Designing a minibinder against a BsuPI domain protein

An arginine rises from a beta strand of our target, amid a mixture of charged and hydrophobic side chains. The target is the intracellular proteinase inhibitor BsuPI domain-containing protein of Gemmatimonas aurantiaca, and the binder has 94 residues. All structures and binding changes here come from computation on predicted interfaces, not from measurement.

Target: MLVACGDGGTAPEVSSPLALSIVTATRISISDSAVLTMSLKNSSASAYAARIPGSLEWPHFRVLVRNETGDTLWFHPGGVLPLLSDKTFAPQESVQMTLVWPLKNRTGAPVDAGTYRVSATIETFESDLERPVVVRSDEIRIVVANNLR

Starting binder: MRRFRSGDFELTVRVREYEDRDDGEQYLKFLVRYTARPIGSDEPVSTRPGYISFLLEPGDDDARRRRIRREVQRAIDRQARQILAEEERRERRR

Predicted structure:
């Protein structure tokens, strides 16, 4: 969608050209684990420079797993490295990272069979460290089943 | 503000701690600025940003926050020493 500027005091909020997606199997056996691949991609036609929490090999993606009522059952904690890494993304260039949700809740107990909502975010920075740009994935649903046939 | 010295360089570290909410969860966040300068100079040779955040679970108390702050301080100290070592290596190559 094109955003019109100069129409007398309405300005769009700046959005990031980075898009975050999660690729995973959407139906898995309760005896397996959910393998989640995050991809942070420059979806624009222009190079884009950003500062990424963590390293470029291990960006600090934050992943949340929620049940159907919205309770957060599990999360991948942020990183422990207090550094931002500079990256200039060429058009369509991405960085990726794979995480595993072992189908357990925060206390390490196995979750029940059911449907779970998974989402990811990463806070990026441009020149202004007081204004992070939060990039969010779409929420995906994972069905955890007692048996797969 | 913390200060570190190694050889011909001094590094200062400034940390801003804050909390906010995102997507229904509460976070404790730290913005860090590492500034390296030659000893005796007012002009920095580098300034590097840092960032780290922690999800605060329901029921987390002040003891948990203090533990996080200690862990963050230790991580910052390690990173600061690495940055100083990098600056010393750059100086020797020049």
């Amino acid at each position: 969608m094109l955003v019109a500027c100069g129409d007398g005091g309405t300005a769009p909020e700046v959005s990031s050209p980075l898009a975050l997606s999660i690729v995973t199997a959407t139906r898995i056996s309760i005896s397996d684990s959910a393998v989640l691949t995050m991809s942070l991609k420059n979806s624009s036609a222009s190079a884009y420079a950003a500062r990424i929490p963590g390293s470029l090999e291990w960006p600090h993606f934050r992943v949340l797993v929620r049940n159907e009522t919205g309770d957060t059952l599990w999360f991948h904690p942020g990183g422990v490295l207090p550094l931002l890494s500079d990256k200039t993304f060429a058009p369509q260039e991405s960085v990726q990272m794979t995480l595993v949700w072992p189908l357990k809740n925060r206390t390490g107990a196995p979750v029940d069979a059911g449907t779970y909502r998974v989402s990811a975010t990463i806070e990026t920075f441009e020149s202004d460290l007081e204004r992070p740009v939060v990039v969010r994935s779409d929420e995906i649903r994972i069905v955890v089943a007692n048996n797969l046939r | 503000m913390r200060r570190f010295r190694s050889g011909d360089f001094e590094l200062t570290v400034r940390v801003r701690e804050y909390e906010d909410r995102d997507d229904g969860e509460q976070y404790l966040k730290f913005l860090v600025r590492y500034t390296a300068r030659p000893i005796g100079s007012d002009e920095p040779v580098s300034t590097r940003p840092g960032y780290i955040s922690f999800l605060l679970e329901p029921g987390d108390d002040d003891a948990r926050r203090r533990r996080i702050r200690r862990e963050v301080q230790r991580a910052i100290d390690r990173q600061a020493r690495q940055i100083l070592a990098e600056e010393e290596r750059r100086e020797r190559r020049r």

That arginine is target Arg62. Residues not labelled as the target's are the binder's. Each mutant is made from the best design so far, and its edits are kept only if predicted binding improves.

We begin with tryptophan in place of Tyr27, which rests against target Arg62, and lysine in place of Glu57, a loop residue salt-bridged to target Arg106. This mutant should bind less avidly than the starting design, by prediction. Tryptophan keeps the packing, but lysine sets positive charge beside positive charge, a likely cost.

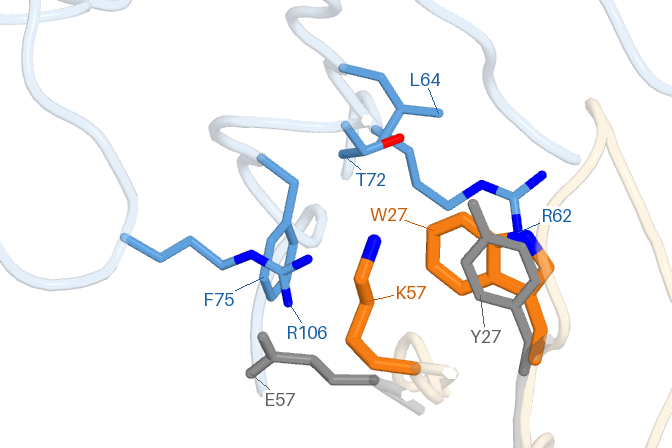
Lysine for Glu57 and tryptophan for Tyr27 near target Arg62 and Arg106, with old side chains gray, new ones orange and target residues blue. Each close-up shows one of several predicted models, with close polar atoms joined by dashes; the text goes by what most predictions agree on, which may be fewer bonds.

Next, glutamate replaces both Leu31, which lies on target Phe125 and Leu129, and Ile52, which meets the target loop at Gly79, Val80 and Pro82. With these edits, the binder may well bind far less avidly in the model. Glu31 finds no lasting partner, although Glu52 hydrogen-bonds to target His60. Charges probably suit these nonpolar surfaces poorly.

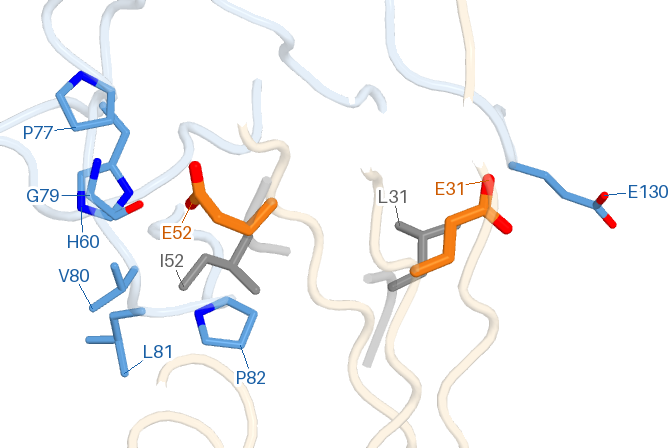
Glutamates for Ile52 and Leu31, with target His60, Val80 and Pro82.

Consider glutamate in place of Asp23 and arginine in place of Lys29, which form salt bridges with target Arg66 and Glu123 respectively. Should the binder carry both, its predicted affinity will fall. Glu23 shifts its bridge to target Arg136. Arg29 keeps its partner but approaches target Arg62, perhaps adding repulsion.

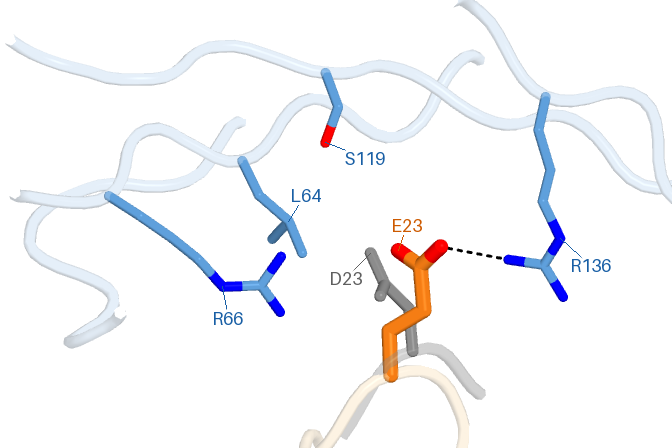
Glutamate for Asp23, with target Arg66 and Arg136.

Pro49, on the fourth strand, bonds backbone to backbone with target Leu84 and touches target Arg51 and Leu129. We put threonine there, and phenylalanine in place of Ile52 against the target loop. The mutant is expected to bind less avidly than the best design so far. Thr49 hydrogen-bonds to target Arg51 but leaves target Leu129, and the binder's helix loses target Pro82. Lost nonpolar packing may be responsible.

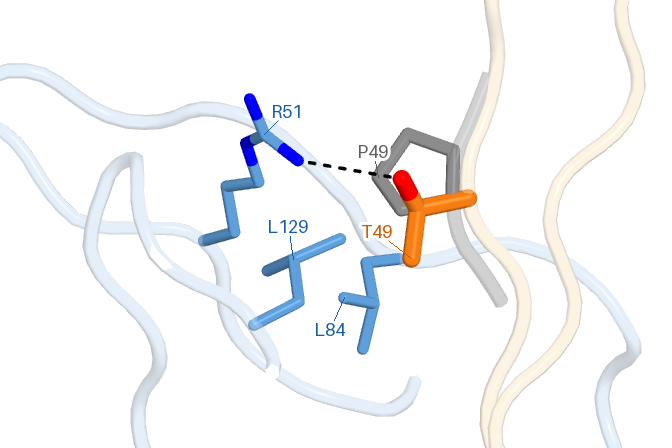
Threonine for Pro49, with target Arg51, Leu84 and Leu129.

Now take asparagine in place of Asp23, partner of target Arg66, and aspartate in place of Gln79, which leans from the helix onto target Leu83. With this pair, the modelled binder may well hold on much less avidly. Neutral Asn23 keeps a backbone hydrogen bond but loses the salt bridge. Asp79 bonds to the backbone of target Leu83, yet placing a charge beside that leucine may be costly.

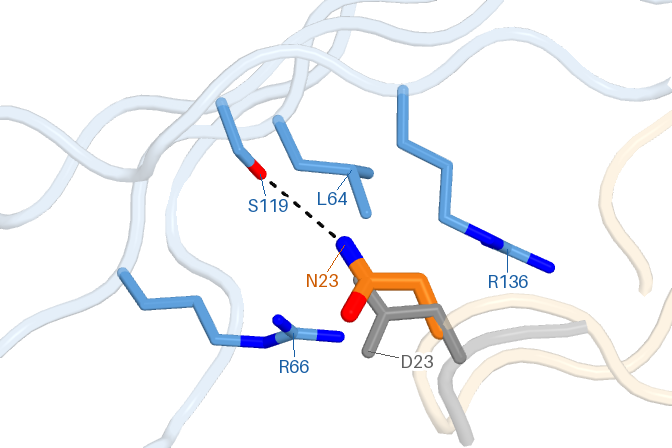
Asparagine for Asp23, with target Leu64 and Arg66.

Threonine goes in place of Asp22, which pairs with target Arg136, and methionine in place of Leu55, which covers target Phe75. Should the binder carry these, its computed affinity will hold roughly steady. Methionine preserves the packing, threonine settles against target Val134, and Asp23 switches from target Arg66 to Arg136, possibly compensating.

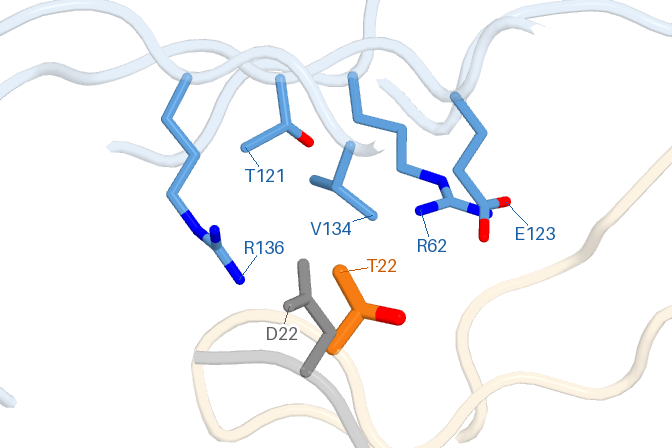
Threonine for Asp22, with target Val134 and Arg136.

We then try glutamate in place of Arg16, which bridges to target Glu130, and leucine in place of Gly50, which only grazes target Pro82, Leu83 and Leu84. This mutant should, by prediction, bind far less avidly than the best design so far. Its pose is too uncertain to interpret, so charge repulsion and crowding by leucine remain guesses.

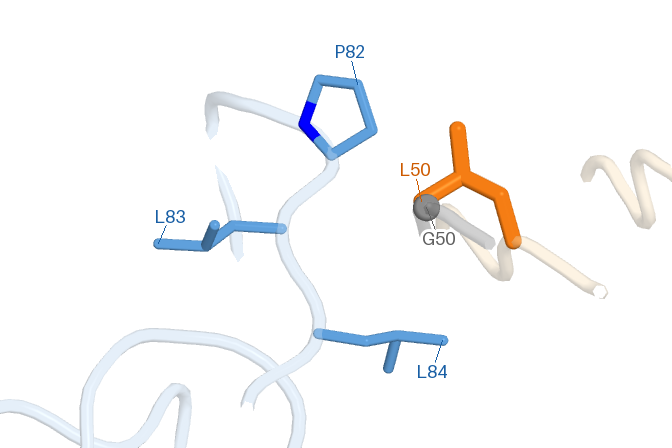
Leucine for Gly50, with target Pro82, Leu83 and Leu84.

Another mutant has alanine in place of that same Gly50, and glutamine in place of Glu71, a helix residue with no regular target contact. With these edits, the binder may well bind more avidly in the model, and we carry both forward. Ala50 nestles against target Leu81 and Leu83, which Val32 and Tyr34 respectively now also reach, while Gln71 stays clear. A methyl group plausibly fills a small gap, though its effect is not isolated.

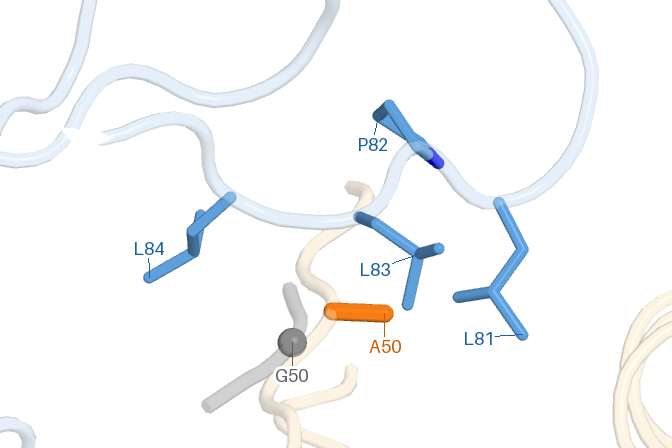
Alanine for Gly50, with target Leu81 and Leu83.

Asp22 now bridges target Arg62 and Arg136, and Tyr34 lies on target Leu83. Should glutamine replace the first and serine the second, predicted affinity will fall steeply. Gln22 trades its salt bridges for contact with target Val134, and serine loses hold of the leucine. Since a neutral residue at 22 was tolerated earlier, the missing ring may matter considerably.

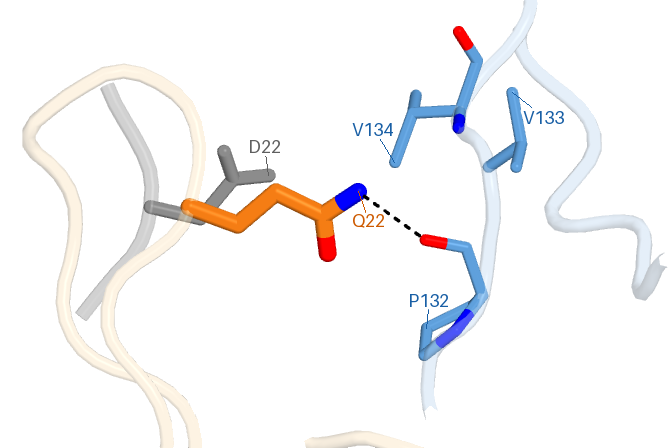
Glutamine for Asp22 near target Pro132 and Val134, with the old binder laid onto the new pose.

Glutamate in place of the same Asp22 comes with phenylalanine in place of Arg48, which touches target Leu83. The mutant is expected to bind less avidly than the best design so far. Glu22 keeps target Arg62 but loses target Arg136 and nears the like-charged target Glu123, while Phe48 hardly reaches the leucine. Either could explain the loss.

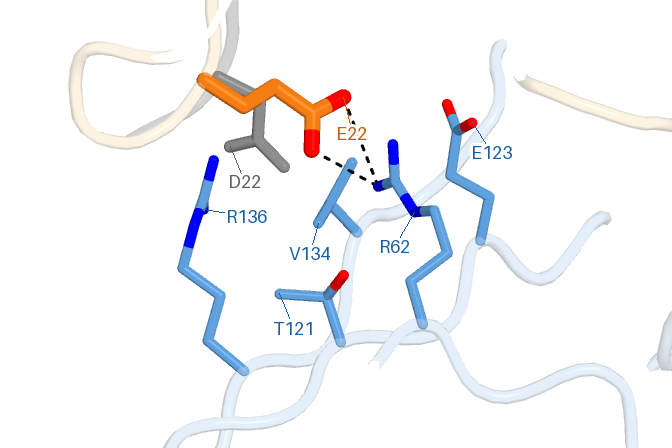
Glutamate for Asp22, with target Arg62, Glu123 and Arg136.

Next come valine in place of Leu55, over target Phe75, and methionine in place of Gln79, which now also hydrogen-bonds to the backbone of target Leu81. With these, the modelled binder may well bind far less avidly. Valine still meets the phenylalanine, but methionine cannot make the side-chain hydrogen bond and loses contact, the likelier cause.

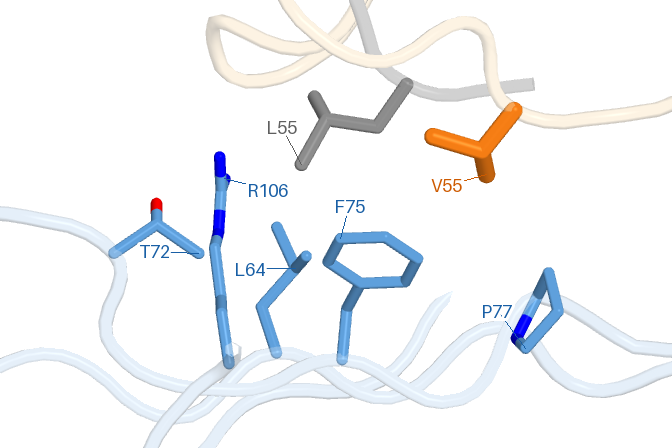
Valine for Leu55, with target Phe75 and Pro77.

On the third strand, we put valine in place of Glu25, which engages target Arg66 and Thr72, and glutamate in place of Tyr27, beside target Arg62. Should the binder carry both, its computed affinity will drop sharply. Glu27 gains a salt bridge to target Arg62, which apparently cannot repay the loss of the ring and of the polar bonds at 25.

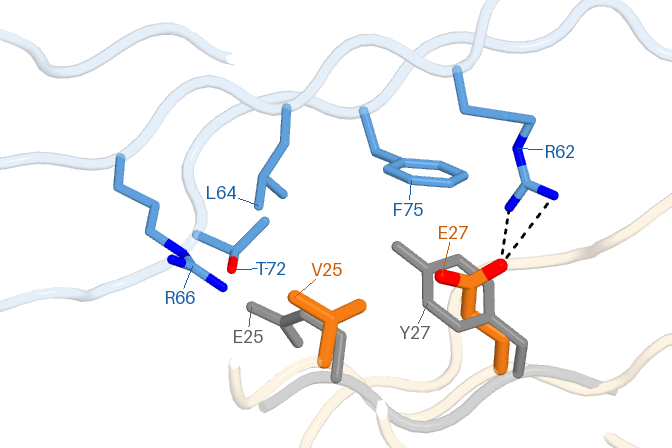
Glutamate for Tyr27 and valine for Glu25, with target Arg62, Arg66 and Thr72.

Take phenylalanine in place of Tyr27, on target Arg62, and glutamate in place of Gln79, at target Leu81 and Leu83. This mutant should bind much less avidly than the best design so far, by prediction. Phenylalanine retains the packing, but Glu79 disengages, as do Val32 and Tyr34. Glutamate lacks glutamine's hydrogen-bond donor, which may loosen this whole patch.

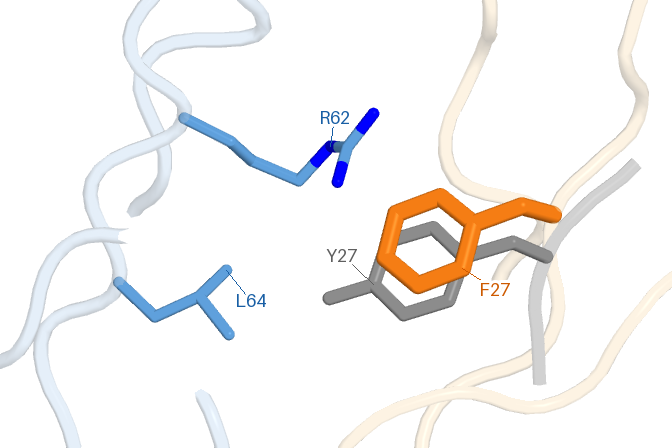
Phenylalanine for Tyr27, with target Arg62 and Leu64.

Tyr34 and Arg48 both touch target Leu83. With tryptophan in place of the first and phenylalanine in place of the second, the binder may well bind less avidly in the model. Trp34 also reaches target Leu81, but Phe48 again makes scant contact, and Gln79 loses its hydrogen bond, perhaps disturbed by the larger ring.

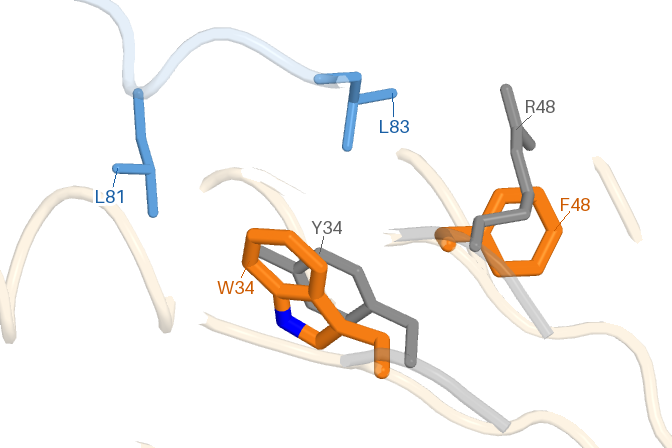
Tryptophan for Tyr34 and phenylalanine for Arg48, with target Leu81 and Leu83.

We put aspartate in place of Glu25, at target Arg66 and Thr72, and valine in place of Ser53, which now just brushes target Arg62. Should the binder carry these, its predicted affinity will stay about level. Asp25 loses target Thr72 but keeps the salt bridge, probably the more useful bond. Val53 packs against target Arg62 as Tyr27 lets go.

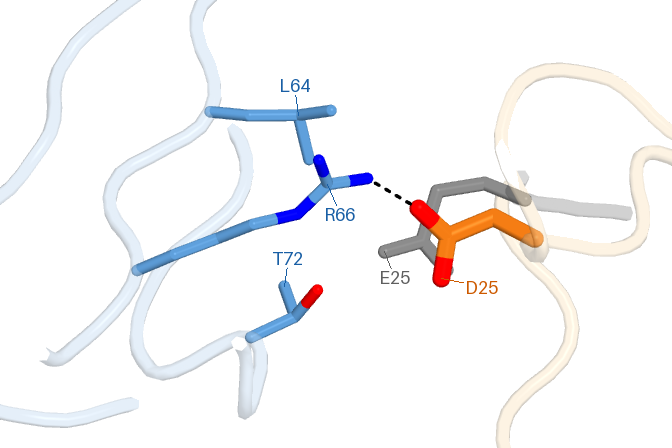
Aspartate for Glu25, with target Arg66 and Thr72.

Consider tyrosine in place of Pro49, on target Leu84 and Leu129, and glycine in place of Ile52, now against target His60, Leu81 and Pro82. This mutant is expected to bind more avidly than the best design so far, so both edits stay. Tyr49 keeps the backbone bond and both leucines. Gly52 gives up most of its contact, while Phe54 gains target Val80. The loop may settle better with less bulk at 52, but the contacts do not clearly explain the gain.

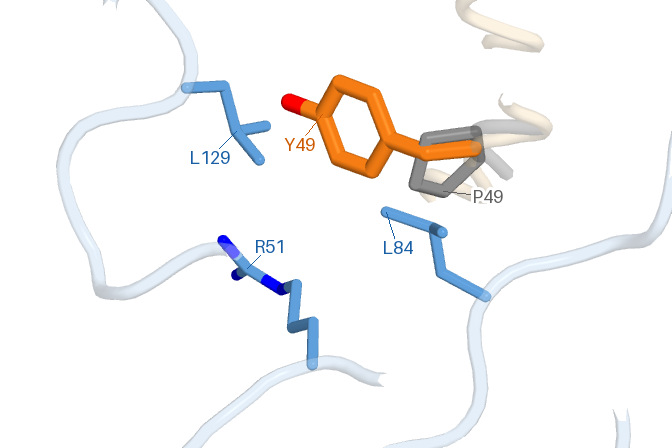
Tyrosine for Pro49, with target Arg51, Leu84 and Leu129.

The best design overall thus carries Tyr49, Ala50, Gly52 and Gln71. It has a confidently modelled interface and is predicted to bind far more avidly than the starting binder.

Final binder: MRRFRSGDFELTVRVREYEDRDDGEQYLKFLVRYTARPIGSDEPVSTRYAYGSFLLEPGDDDARRRRIRRQVQRAIDRQARQILAEEERRERRR

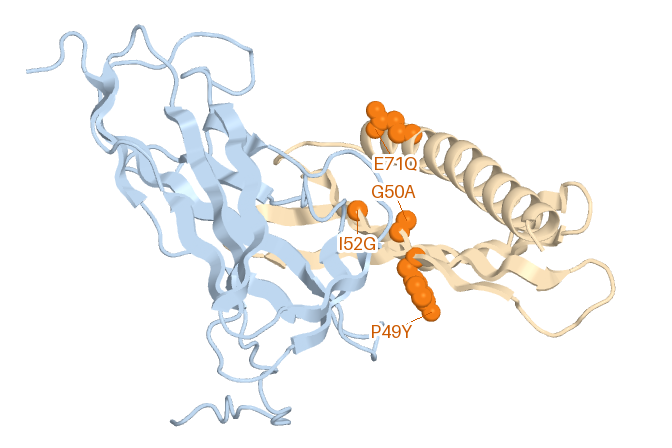
The final complex, with the target pale blue, the binder pale orange and side chains that differ from the start as orange spheres.

What does this target want? Because the edits came in pairs, each preference is an inference. The predictions favor a binder strand paired with the target backbone at Pro82 and Leu84, with tyrosine at 49, alanine at 50 and glycine at 52. They favor nonpolar cover from Leu31 and Tyr51 on target Phe125, Tyr34 on target Leu83, and leucine or methionine at 55 on target Phe75. Position 79 seems to need glutamine, since every mutant replacing it fares far worse.

Around the target's arginines, the predictions favor acids at 22, 23, 25 and 57, with some latitude at 22 and 25, and tyrosine at 27. Lys29 and Arg16 suit target Glu123 and Glu130. They disfavor reversing these charges, putting acids on the nonpolar patches, and adding large side chains at 50 or 52.